The target is an HD domain-containing protein from Acidovorax.

Target sequence: PHAVALALWYHDAIYWPWSKHNEERSADWASRFILGQGLPPTLAQTVHQHILDTRHTPGPLTGDAQWVVDIDLSILGQSDAVYRQFERNVRREYFFVRWPRYVAGRSAVLQGFLDRPRIYGTELFYQRYEAQARTNLSHALEALREGRLYG

Starting binder, a 73-residue minibinder: SAFREFVDEQLERMLAGEPLPALREMIAEARRTGQGEELVEYAQDELSEPIKKLDITDEELNEIGEEFYELFQ

Predicted complex (target, then binder):
């Protein structure tokens, strides 16, 4: 019975990569990123609001919602060093989960991203991050299959 | 609650540089009081961020994970 409760906590964290404490910071970062790319300020404001709204009722994916998802997944496409630290942080976030259970769950998540035809839905994030994200995810998955944490 | 106050004190010890003894005290108290589910919720809500910055080896972290699991045996 308690294994199910632990699996649920593990599963919930896999589904959404930012913490509930970081929604405002994520929204601010997204706004600055969009403006820094020279994109319209109305887009920046809309994405900012969508990120804040995800704390209550996630809507269906639209063009604007795709930006929120891509921004949230941008960590996957960072440099090897940054991504390794992210993988270490995820393991630590779930320190109360047994290693074999962690490996099984994390492997499923990473494979799920790799199984998608595209990880990123917007053209900007796809061009910028897709290749590096697939490299990062493949390295992390390979390490887990060998019983190692990539971080 | 008394349990919440106890684990909050252990969090302070954890941040002050004694992470393993503090975590083990939290687990021991949860076992004693039957509050394992409360401790896991606390860990998710309050410990997951601070633990990222602590000087704990991966092996030590895995031992703690096993000790959490044993709480429910």
């Amino acid at each position: 019975p308690h294994a199910v409760a632990l699996a649920l906590w593990y599963h919930d964290a896999i589904y959404w990569p930012w913490s509930k404490h970081n929604e405002e910071r994520s929204a601010d970062w997204a706004s600055r990123f969009i403006l820094g790319q020279g994109l319209p300020p109305t887009l920046a404001q809309t994405v900012h609001q969508h990120i804040l709204d995800t704390r209550h009722t996630p809507g269906p994916l639209t063009g604007d919602a795709q930006w929120v998802v891509d921004i949230d997944l941008s960590i996957l496409g960072q440099s090897d060093a940054v991504y390794r630290q992210f993988e270490r942080n995820v393991r630590r976030e779930y320190f109360f989960v047994r290693w074999p259970r962690y490996v099984a769950g994390r492997s499923a998540v990473l494979q799920g991203f790799l199984d998608r035809p595209r990880i990123y839905g917007t053209e900007l994030f796809y061009q910028r991050y897709e290749a590096q994200a697939r490299t990062n995810l493949s390295h992390a998955l390979e390490a887990l299959r060998e019983g190692r944490l990539y971080g | 609650s008394a349990f919440r106050e106890f684990v909050d004190e252990q969090l302070e010890r954890m941040l002050a540089g004694e992470p393993l003894p503090a975590l083990r005290e939290m687990i021991a108290e949860a076992r004693r009081t039957g509050q394992g589910e409360e401790l896991v919720e606390y860990a998710q809500d309050e410990l997951s961020e601070p633990i990222k910055k602590l000087d704990i080896t991966d092996e030590e972290l895995n031992e703690i994970g096993e000790e959490f699991y044993e709480l429910f045996q």

Every structure and outcome here is a computational prediction, and none comes from a lab measurement.

## Design 1

Q: Binder Leu47, in helix 3, rests on target Phe95. In helix 4, Tyr69 lies against target Arg98, while Phe72 makes no steady contact. Does Leu47Met+Tyr69Ala+Phe72Leu favor or disfavor predicted binding?

A: It disfavors it, so the starting binder remains the parent sequence, our best so far. Met47 only grazes Phe95, Ala69 still meets Arg98, and Leu72 stays out of contact. The pose shifts, gaining salt bridges but separating binder Ala43 from target Phe96 and binder Asn62 from target Arg91 and Trp99. Looser packing may be responsible, though no single substitution can be blamed.

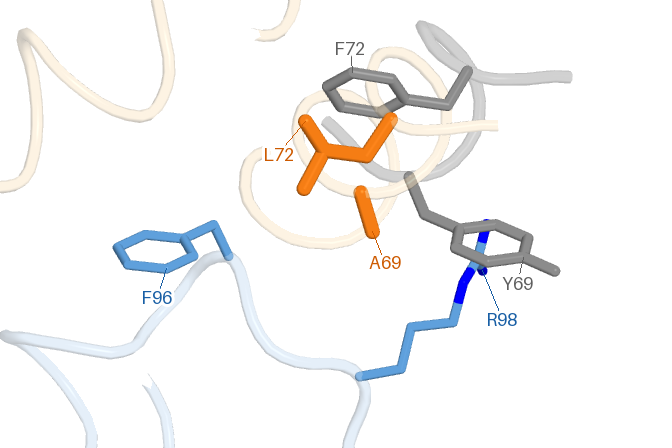
Tyr69Ala+Phe72Leu near target Phe96 and Arg98, with old side chains gray, new ones orange and target residues blue. Here and below, any dashes link polar atoms that lie close in one sampled model; the discussion ignores those that don't recur across predictions.

## Design 2

Q: Gln44, in the binder's helix 3, touches target Trp9 and Phe96. Would Gln44Arg make predicted binding worse or better?

A: Worse, and it is dropped. Arg44 forms a salt bridge with target Asp12 but leaves both aromatic rings. An exposed ion pair competes with water, and this one may not repay the lost packing.

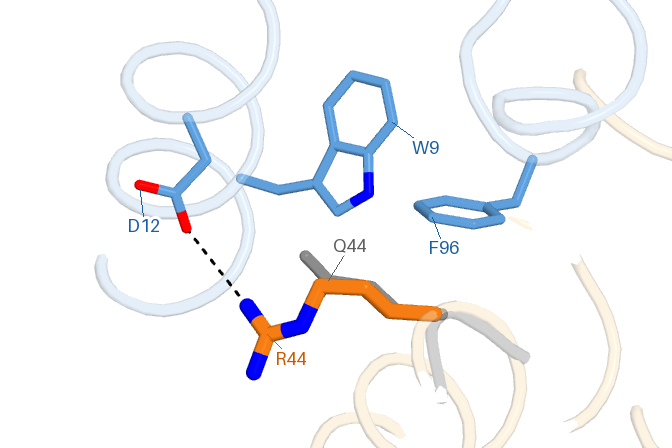
Gln44Arg with target Trp9, Asp12 and Phe96.

## Design 3

Q: The binder's Tyr69 sits against target Arg98. Can I order Tyr69Asp without worrying about losing binding?

A: No, predicted binding drops sharply, and no reliable pose emerges. Aspartate might seem a natural partner for arginine, but it lacks the broad ring that arginine can lie against, which may matter in this parent sequence.

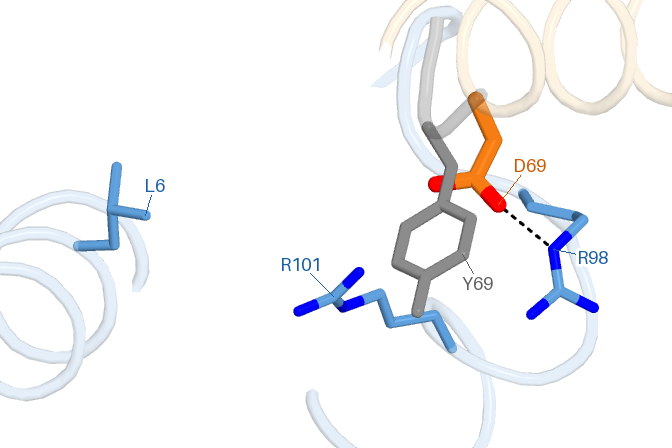
Tyr69Asp with target Leu6, Arg98 and Arg101.

## Design 4

Q: Binder Ile51, in helix 3, nestles against target Arg92 and Phe95, and its backbone hydrogen-bonds to Arg92. How does Ile51Met affect the computed favorability of binding?

A: It goes up, and Met51 joins the parent sequence. The contacts are unchanged, so they don't explain the gain. Perhaps the flexible, unbranched methionine fits more comfortably against the arginine and the ring.

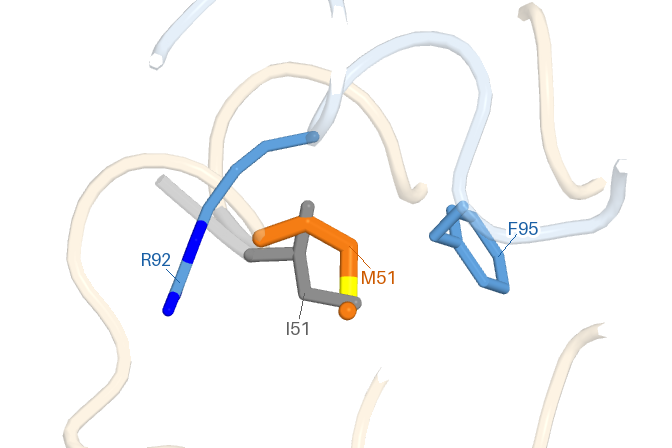
Ile51Met with target Arg92 and Phe95.

## Design 5

Q: In the new parent sequence, binder Tyr69 still meets target Arg98. Which is predicted to bind more strongly, the parent or its Tyr69Asp variant?

A: The parent, by a wide margin. The variant again has no dependable pose, so Met51 evidently does not make up for the change.

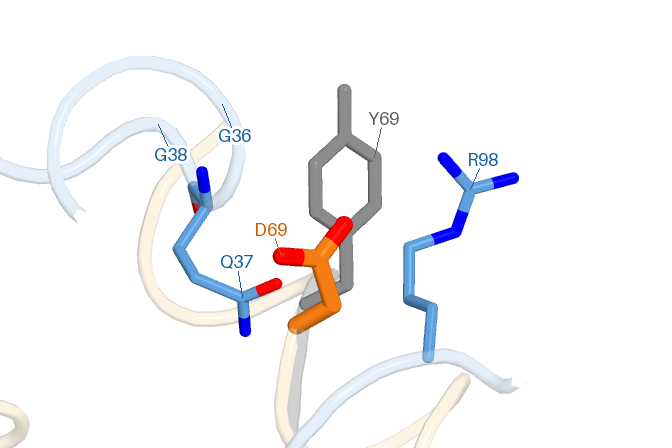
Tyr69Asp with target Gly36, Gln37, Gly38 and Arg98.

## Design 6

Q: Binder Leu61, in helix 4, leans on target Arg92 and Phe95. Does Leu61Tyr improve predicted binding?

A: No, it is much worse, and the binder cannot be placed with confidence. Tyrosine's rigid ring and polar tip probably fit poorly in a space that suits a compact aliphatic side chain.

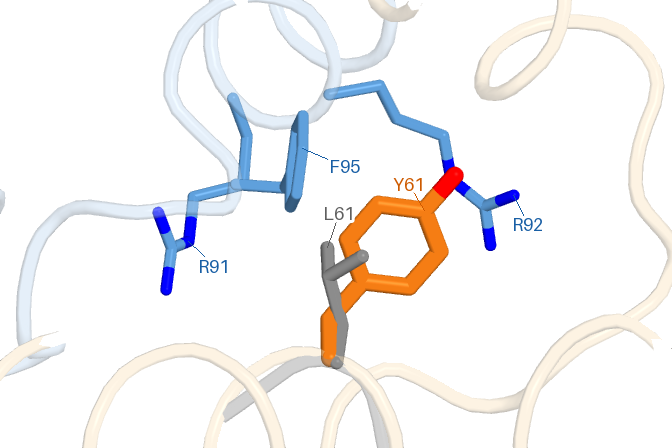
Leu61Tyr with target Arg91, Arg92 and Phe95.

## Design 7

Q: Asp58, in the binder's helix 4, makes a salt bridge with target Arg88. Is Asp58His predicted to favor or disfavor binding?

A: It strongly disfavors it, leaving the pose uncertain, so Asp58 stays. Histidine removes a negative charge facing an arginine-rich stretch of the target, which is a plausible cause.

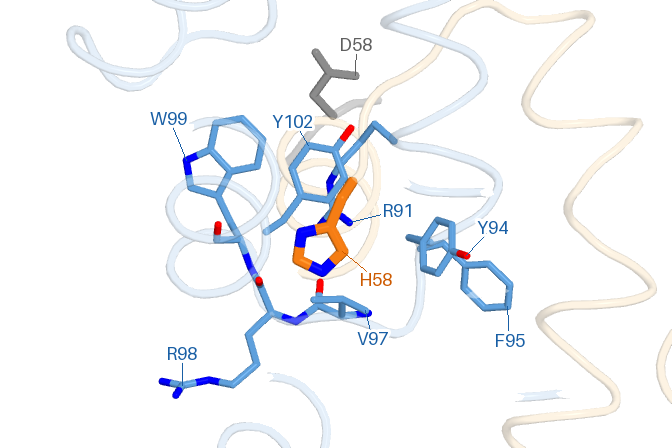
Asp58His with target residues including Arg91, Phe95, Arg98 and Trp99.

## Design 8

Q: Binder Gly65, in helix 4, only brushes the target loop from Phe95 to Arg98. Would Gly65Ala be expected to make binding worse or better?

A: Neither, and it is not adopted. The new methyl group meets Phe96, and a shifted pose pairs binder Asp58 with target Arg92. However, binder Met51 and Leu54 lose their backbone hydrogen bonds to Arg92, and binder Leu61 leaves Phe95. The gains and losses may simply cancel.

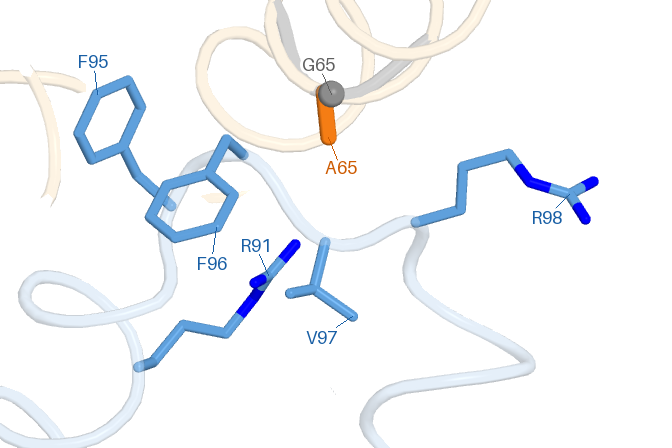
Gly65Ala with target Arg91 and Phe95 through Arg98.

## Design 9

Q: Phe68, in the binder's helix 4, presses against target Phe95 and Phe96. Can I order Phe68Tyr and expect to keep binding?

A: No, predicted binding falls steeply, with no trustworthy pose. The only addition is a hydroxyl, which may be costly to bury among nonpolar rings without a hydrogen-bond partner.

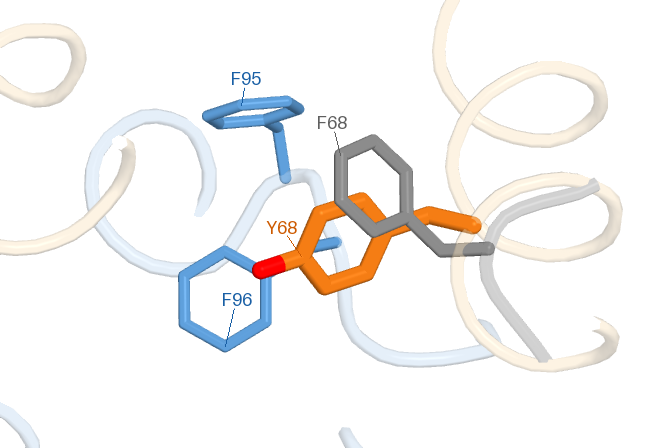
Phe68Tyr with target Phe95 and Phe96.

## Design 10

Q: Binder Asp58 and Glu66, both in helix 4, form salt bridges with target Arg88 and Arg98 respectively, while binder Leu61 touches target Arg92 and Phe95. What does Asp58Leu+Leu61Phe+Glu66Leu do to the modeled favorability of binding?

A: It goes far down, and no convincing pose is found. Stripping acids from the binder and putting a ring at 61 could each hurt, but their effects can't be separated.

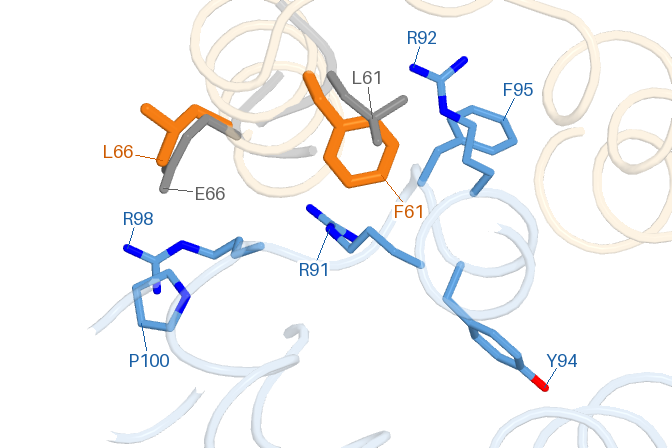
Leu61Phe+Glu66Leu with target residues including Arg92, Phe95 and Arg98.

## Design 11

Q: Binder Tyr69 offers its side chain to target Arg98. How does Tyr69Gly rank against the parent sequence in predicted binding?

A: The parent looks far stronger. Gly69 makes a backbone hydrogen bond to Arg98, but the packing is gone. Glycine also tends to destabilize helices, which may add to the cost.

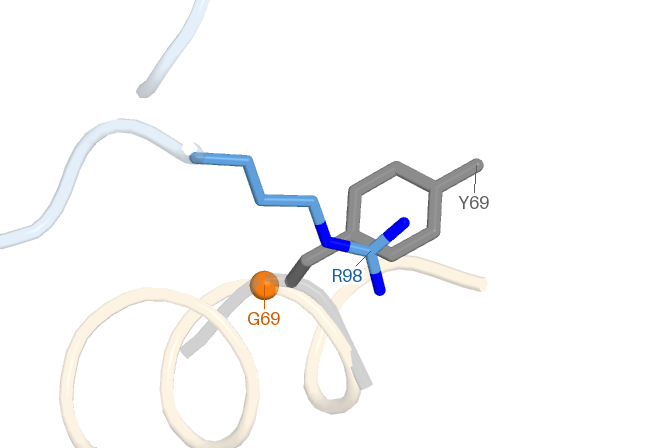
Tyr69Gly with target Arg98.

## Design 12

Q: Binder Ala43, in helix 3, tucks against target Phe95 and Phe96. Binder Asp58 pairs with target Arg88, and binder Tyr69 touches target Arg98. Does Ala43Glu+Asp58Asn+Tyr69Phe raise predicted binding?

A: No, it falls dramatically and the pose is unresolved. Glu43 would bring a charge to a hydrophobic patch, and Asn58 removes one near the arginines. Either could be the cause, so this says little about Phe69 alone.

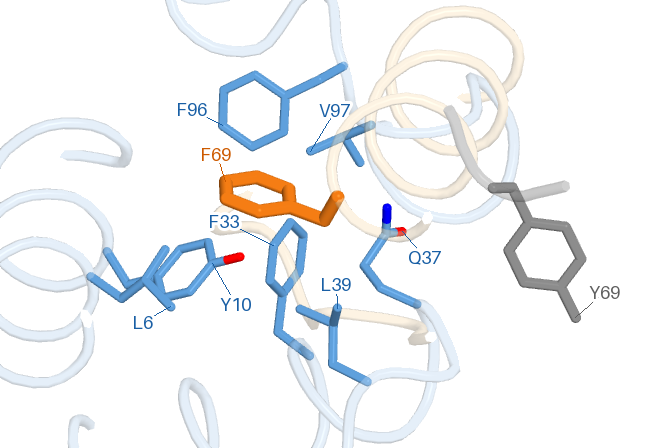
Tyr69Phe with target residues including Tyr10, Phe33, Phe96 and Val97.

## Design 13

Q: Binder Leu61 contacts both Arg92 and Phe95 on the target. Does Leu61Asp favor or disfavor modeled binding?

A: It heavily disfavors it, and no credible pose results. Despite the nearby arginine, this position seems to need a nonpolar surface against Phe95, where a carboxylate would be poorly solvated.

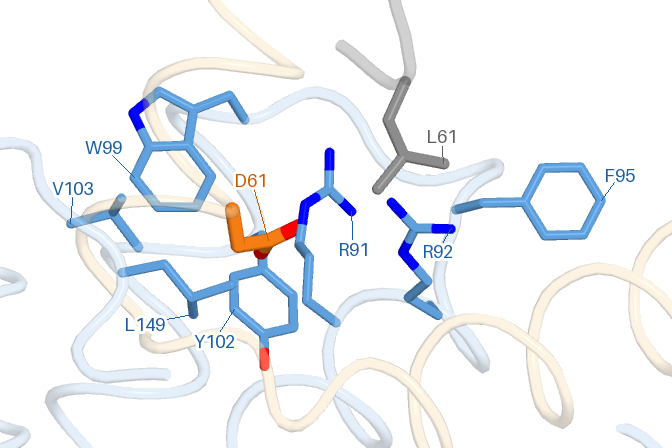
Leu61Asp with target residues including Arg91, Arg92, Phe95 and Trp99.

## Design 14

Q: Binder Leu23, in helix 2, touches target Phe95. Binder Asp58 bridges to target Arg88, and binder Gly65 skims the target's Phe95 loop. Would Leu23Asn+Asp58Tyr+Gly65Ser leave predicted binding worse or better?

A: Much worse, without a reliable pose. Polar groups near Phe95 and the missing acid at 58 are all suspects, and this design doesn't distinguish among them.

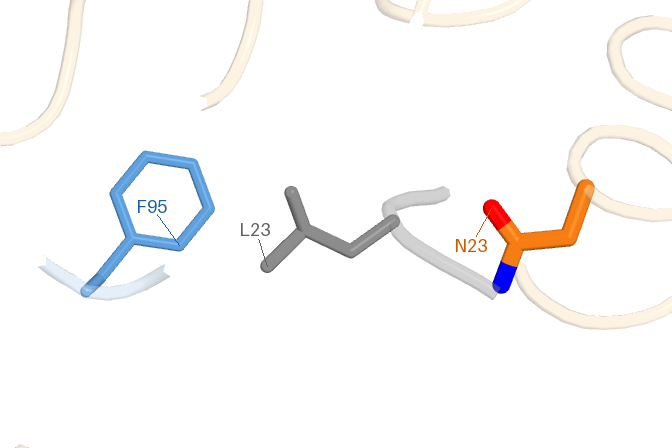
Leu23Asn with target Phe95.

## Design 15

Q: Binder Val7, in helix 1, has no steady target contact. Binder Leu61 rests on target Arg92 and Phe95, and binder Gly65 lightly touches the neighboring loop. Can I order Val7Leu+Leu61Ile+Gly65Ala without fear of losing binding?

A: Yes, binding is predicted to improve, and all three substitutions enter the parent sequence alongside Met51. Leu7 stays off the target, Ile61 keeps leucine's contacts, and Ala65 meets target Phe96 and Val97. The pose shifts, trading the backbone hydrogen bonds from binder Met51 and Leu54 to Arg92 for a salt bridge from Asp58.

Gly65Ala alone was neutral, so the gain presumably needs at least one of the other changes, perhaps through a snugger fit around the loop.

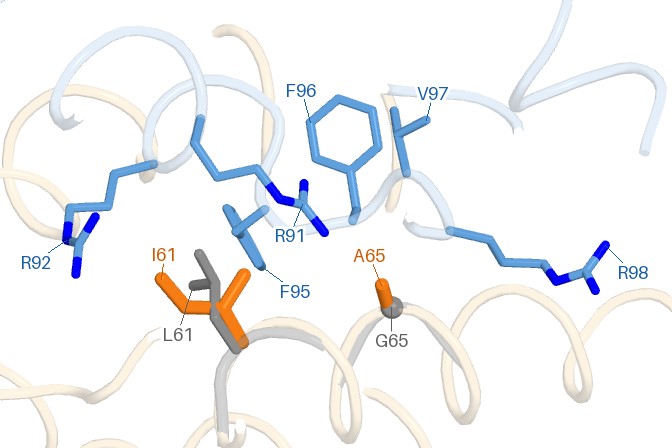
Leu61Ile+Gly65Ala with target Arg91, Arg92 and Phe95 through Arg98.

## Design 16

Q: Binder Gln44 now touches only Phe96 on the target. How does Gln44His affect the predicted favorability of binding?

A: It is essentially unaffected, so Gln44 stays. His44 keeps Phe96, reaches target Lys20 and hydrogen-bonds to target Asp12. The pose shifts, restoring the binder's Met51 and Leu54 hydrogen bonds to target Arg92 at the expense of Asp58's salt bridge. More contacts need not mean stronger predicted binding.

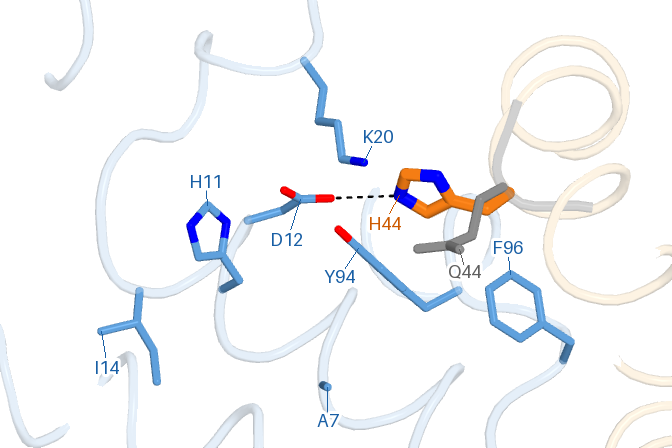
Gln44His with target residues including Asp12, Lys20 and Phe96.

## Design 17

Q: Binder Gln44 touches target Phe96, while binder Met51 and Ile61 both meet target Arg92 and Phe95. Which should bind more strongly in the model, Gln44Arg+Met51Ile+Ile61Leu or the parent sequence?

A: The parent, by far. Arg44 swaps Phe96 for target Trp9, while Ile51 and Leu61 still meet Arg92 and Phe95. Backbone hydrogen bonds to Arg92 return and binder Val40 and Phe72 gain contacts, but Asp58 loses its salt bridge and Ala65 leaves target Val97. The drop fits earlier results, since Arg44 hurt alone and Met51 beat isoleucine, though each change's share is unknown.

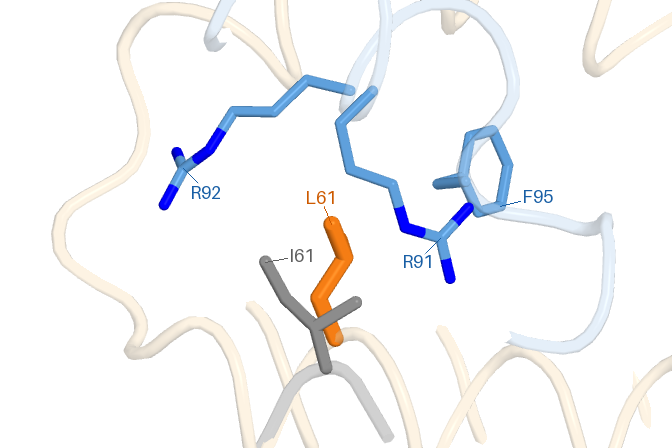
Ile61Leu with target Arg91, Arg92 and Phe95.

## Design 18

Q: Binder Gln44 meets target Phe96, binder Tyr69 meets target Arg98, and Glu59, in the binder's helix 4, has no steady contact. Does Gln44His+Glu59Ala+Tyr69Asp improve predicted binding?

A: No, it stays about the same, and the parent sequence is kept. In a shifted pose, His44 touches target Tyr94 and Phe96, Ala59 remains out of contact, and Asp69 lies against Arg98. Tyr69Asp was very damaging before, so its cost apparently depends on the surrounding sequence. The contacts don't reveal what makes it tolerable here.

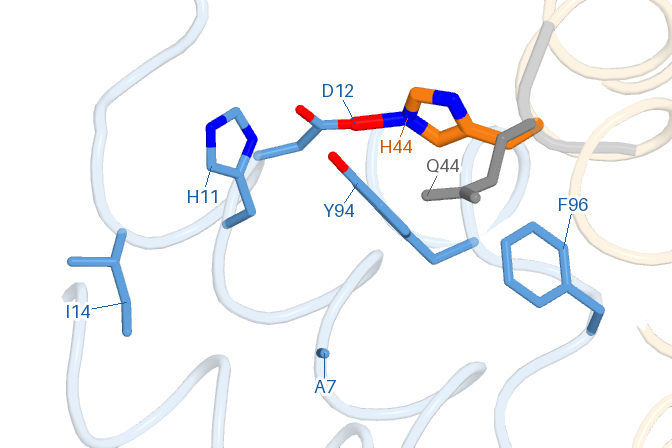
Gln44His with target residues including Asp12, Tyr94 and Phe96.

## What this target wants

The best is design 15, which carries Val7Leu+Ile51Met+Leu61Ile+Gly65Ala. It is predicted to bind better than the starting binder, with a confidently modeled interface.

Final sequence: SAFREFLDEQLERMLAGEPLPALREMIAEARRTGQGEELVEYAQDELSEPMKKLDITDEEINEIAEEFYELFQ

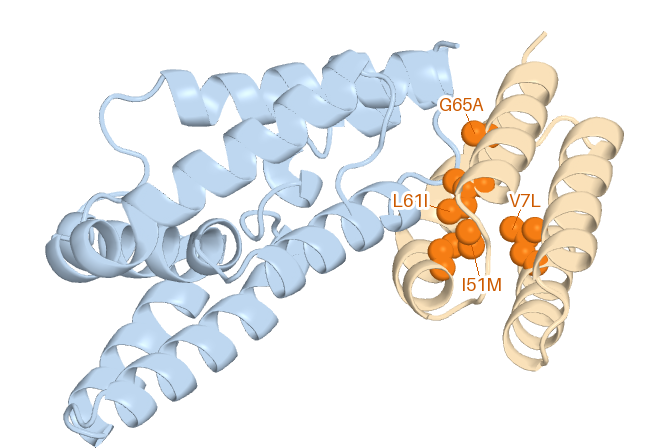
The whole final complex, with the target pale blue, the binder pale orange and the substituted side chains as orange spheres.

The predictions favor a close-fitting, nonpolar cradle for the target's Phe95 and Phe96. Binder Leu23, Ala43, Leu47, Met51, Ile61, Ile64, Ala65 and Phe68 supply it. Methionine is preferred over isoleucine at 51, position 61 suits leucine or isoleucine, and 68 wants a ring without a hydroxyl. At 44, glutamine and histidine both keep contact with Phe96 and fare alike.

Around that core, the predictions favor partners for the target's arginines. Binder Asp58 pairs with Arg88 or Arg92, depending on the pose, and every design replacing it fares far worse. Binder Glu66 pairs with Arg98, Asn62 hydrogen-bonds to Arg91, and the Ile56 backbone bonds to Arg92, though none of these is tested alone. Tyrosine is the safest choice at 69, against Arg98, with aspartate tolerated in just one context.

The models argue against arginine at 44, tyrosine or aspartate at 61, tyrosine at 68 and glycine at 69. More broadly, they discourage crowding Phe95 with polar groups or giving up aromatic packing for a new salt bridge.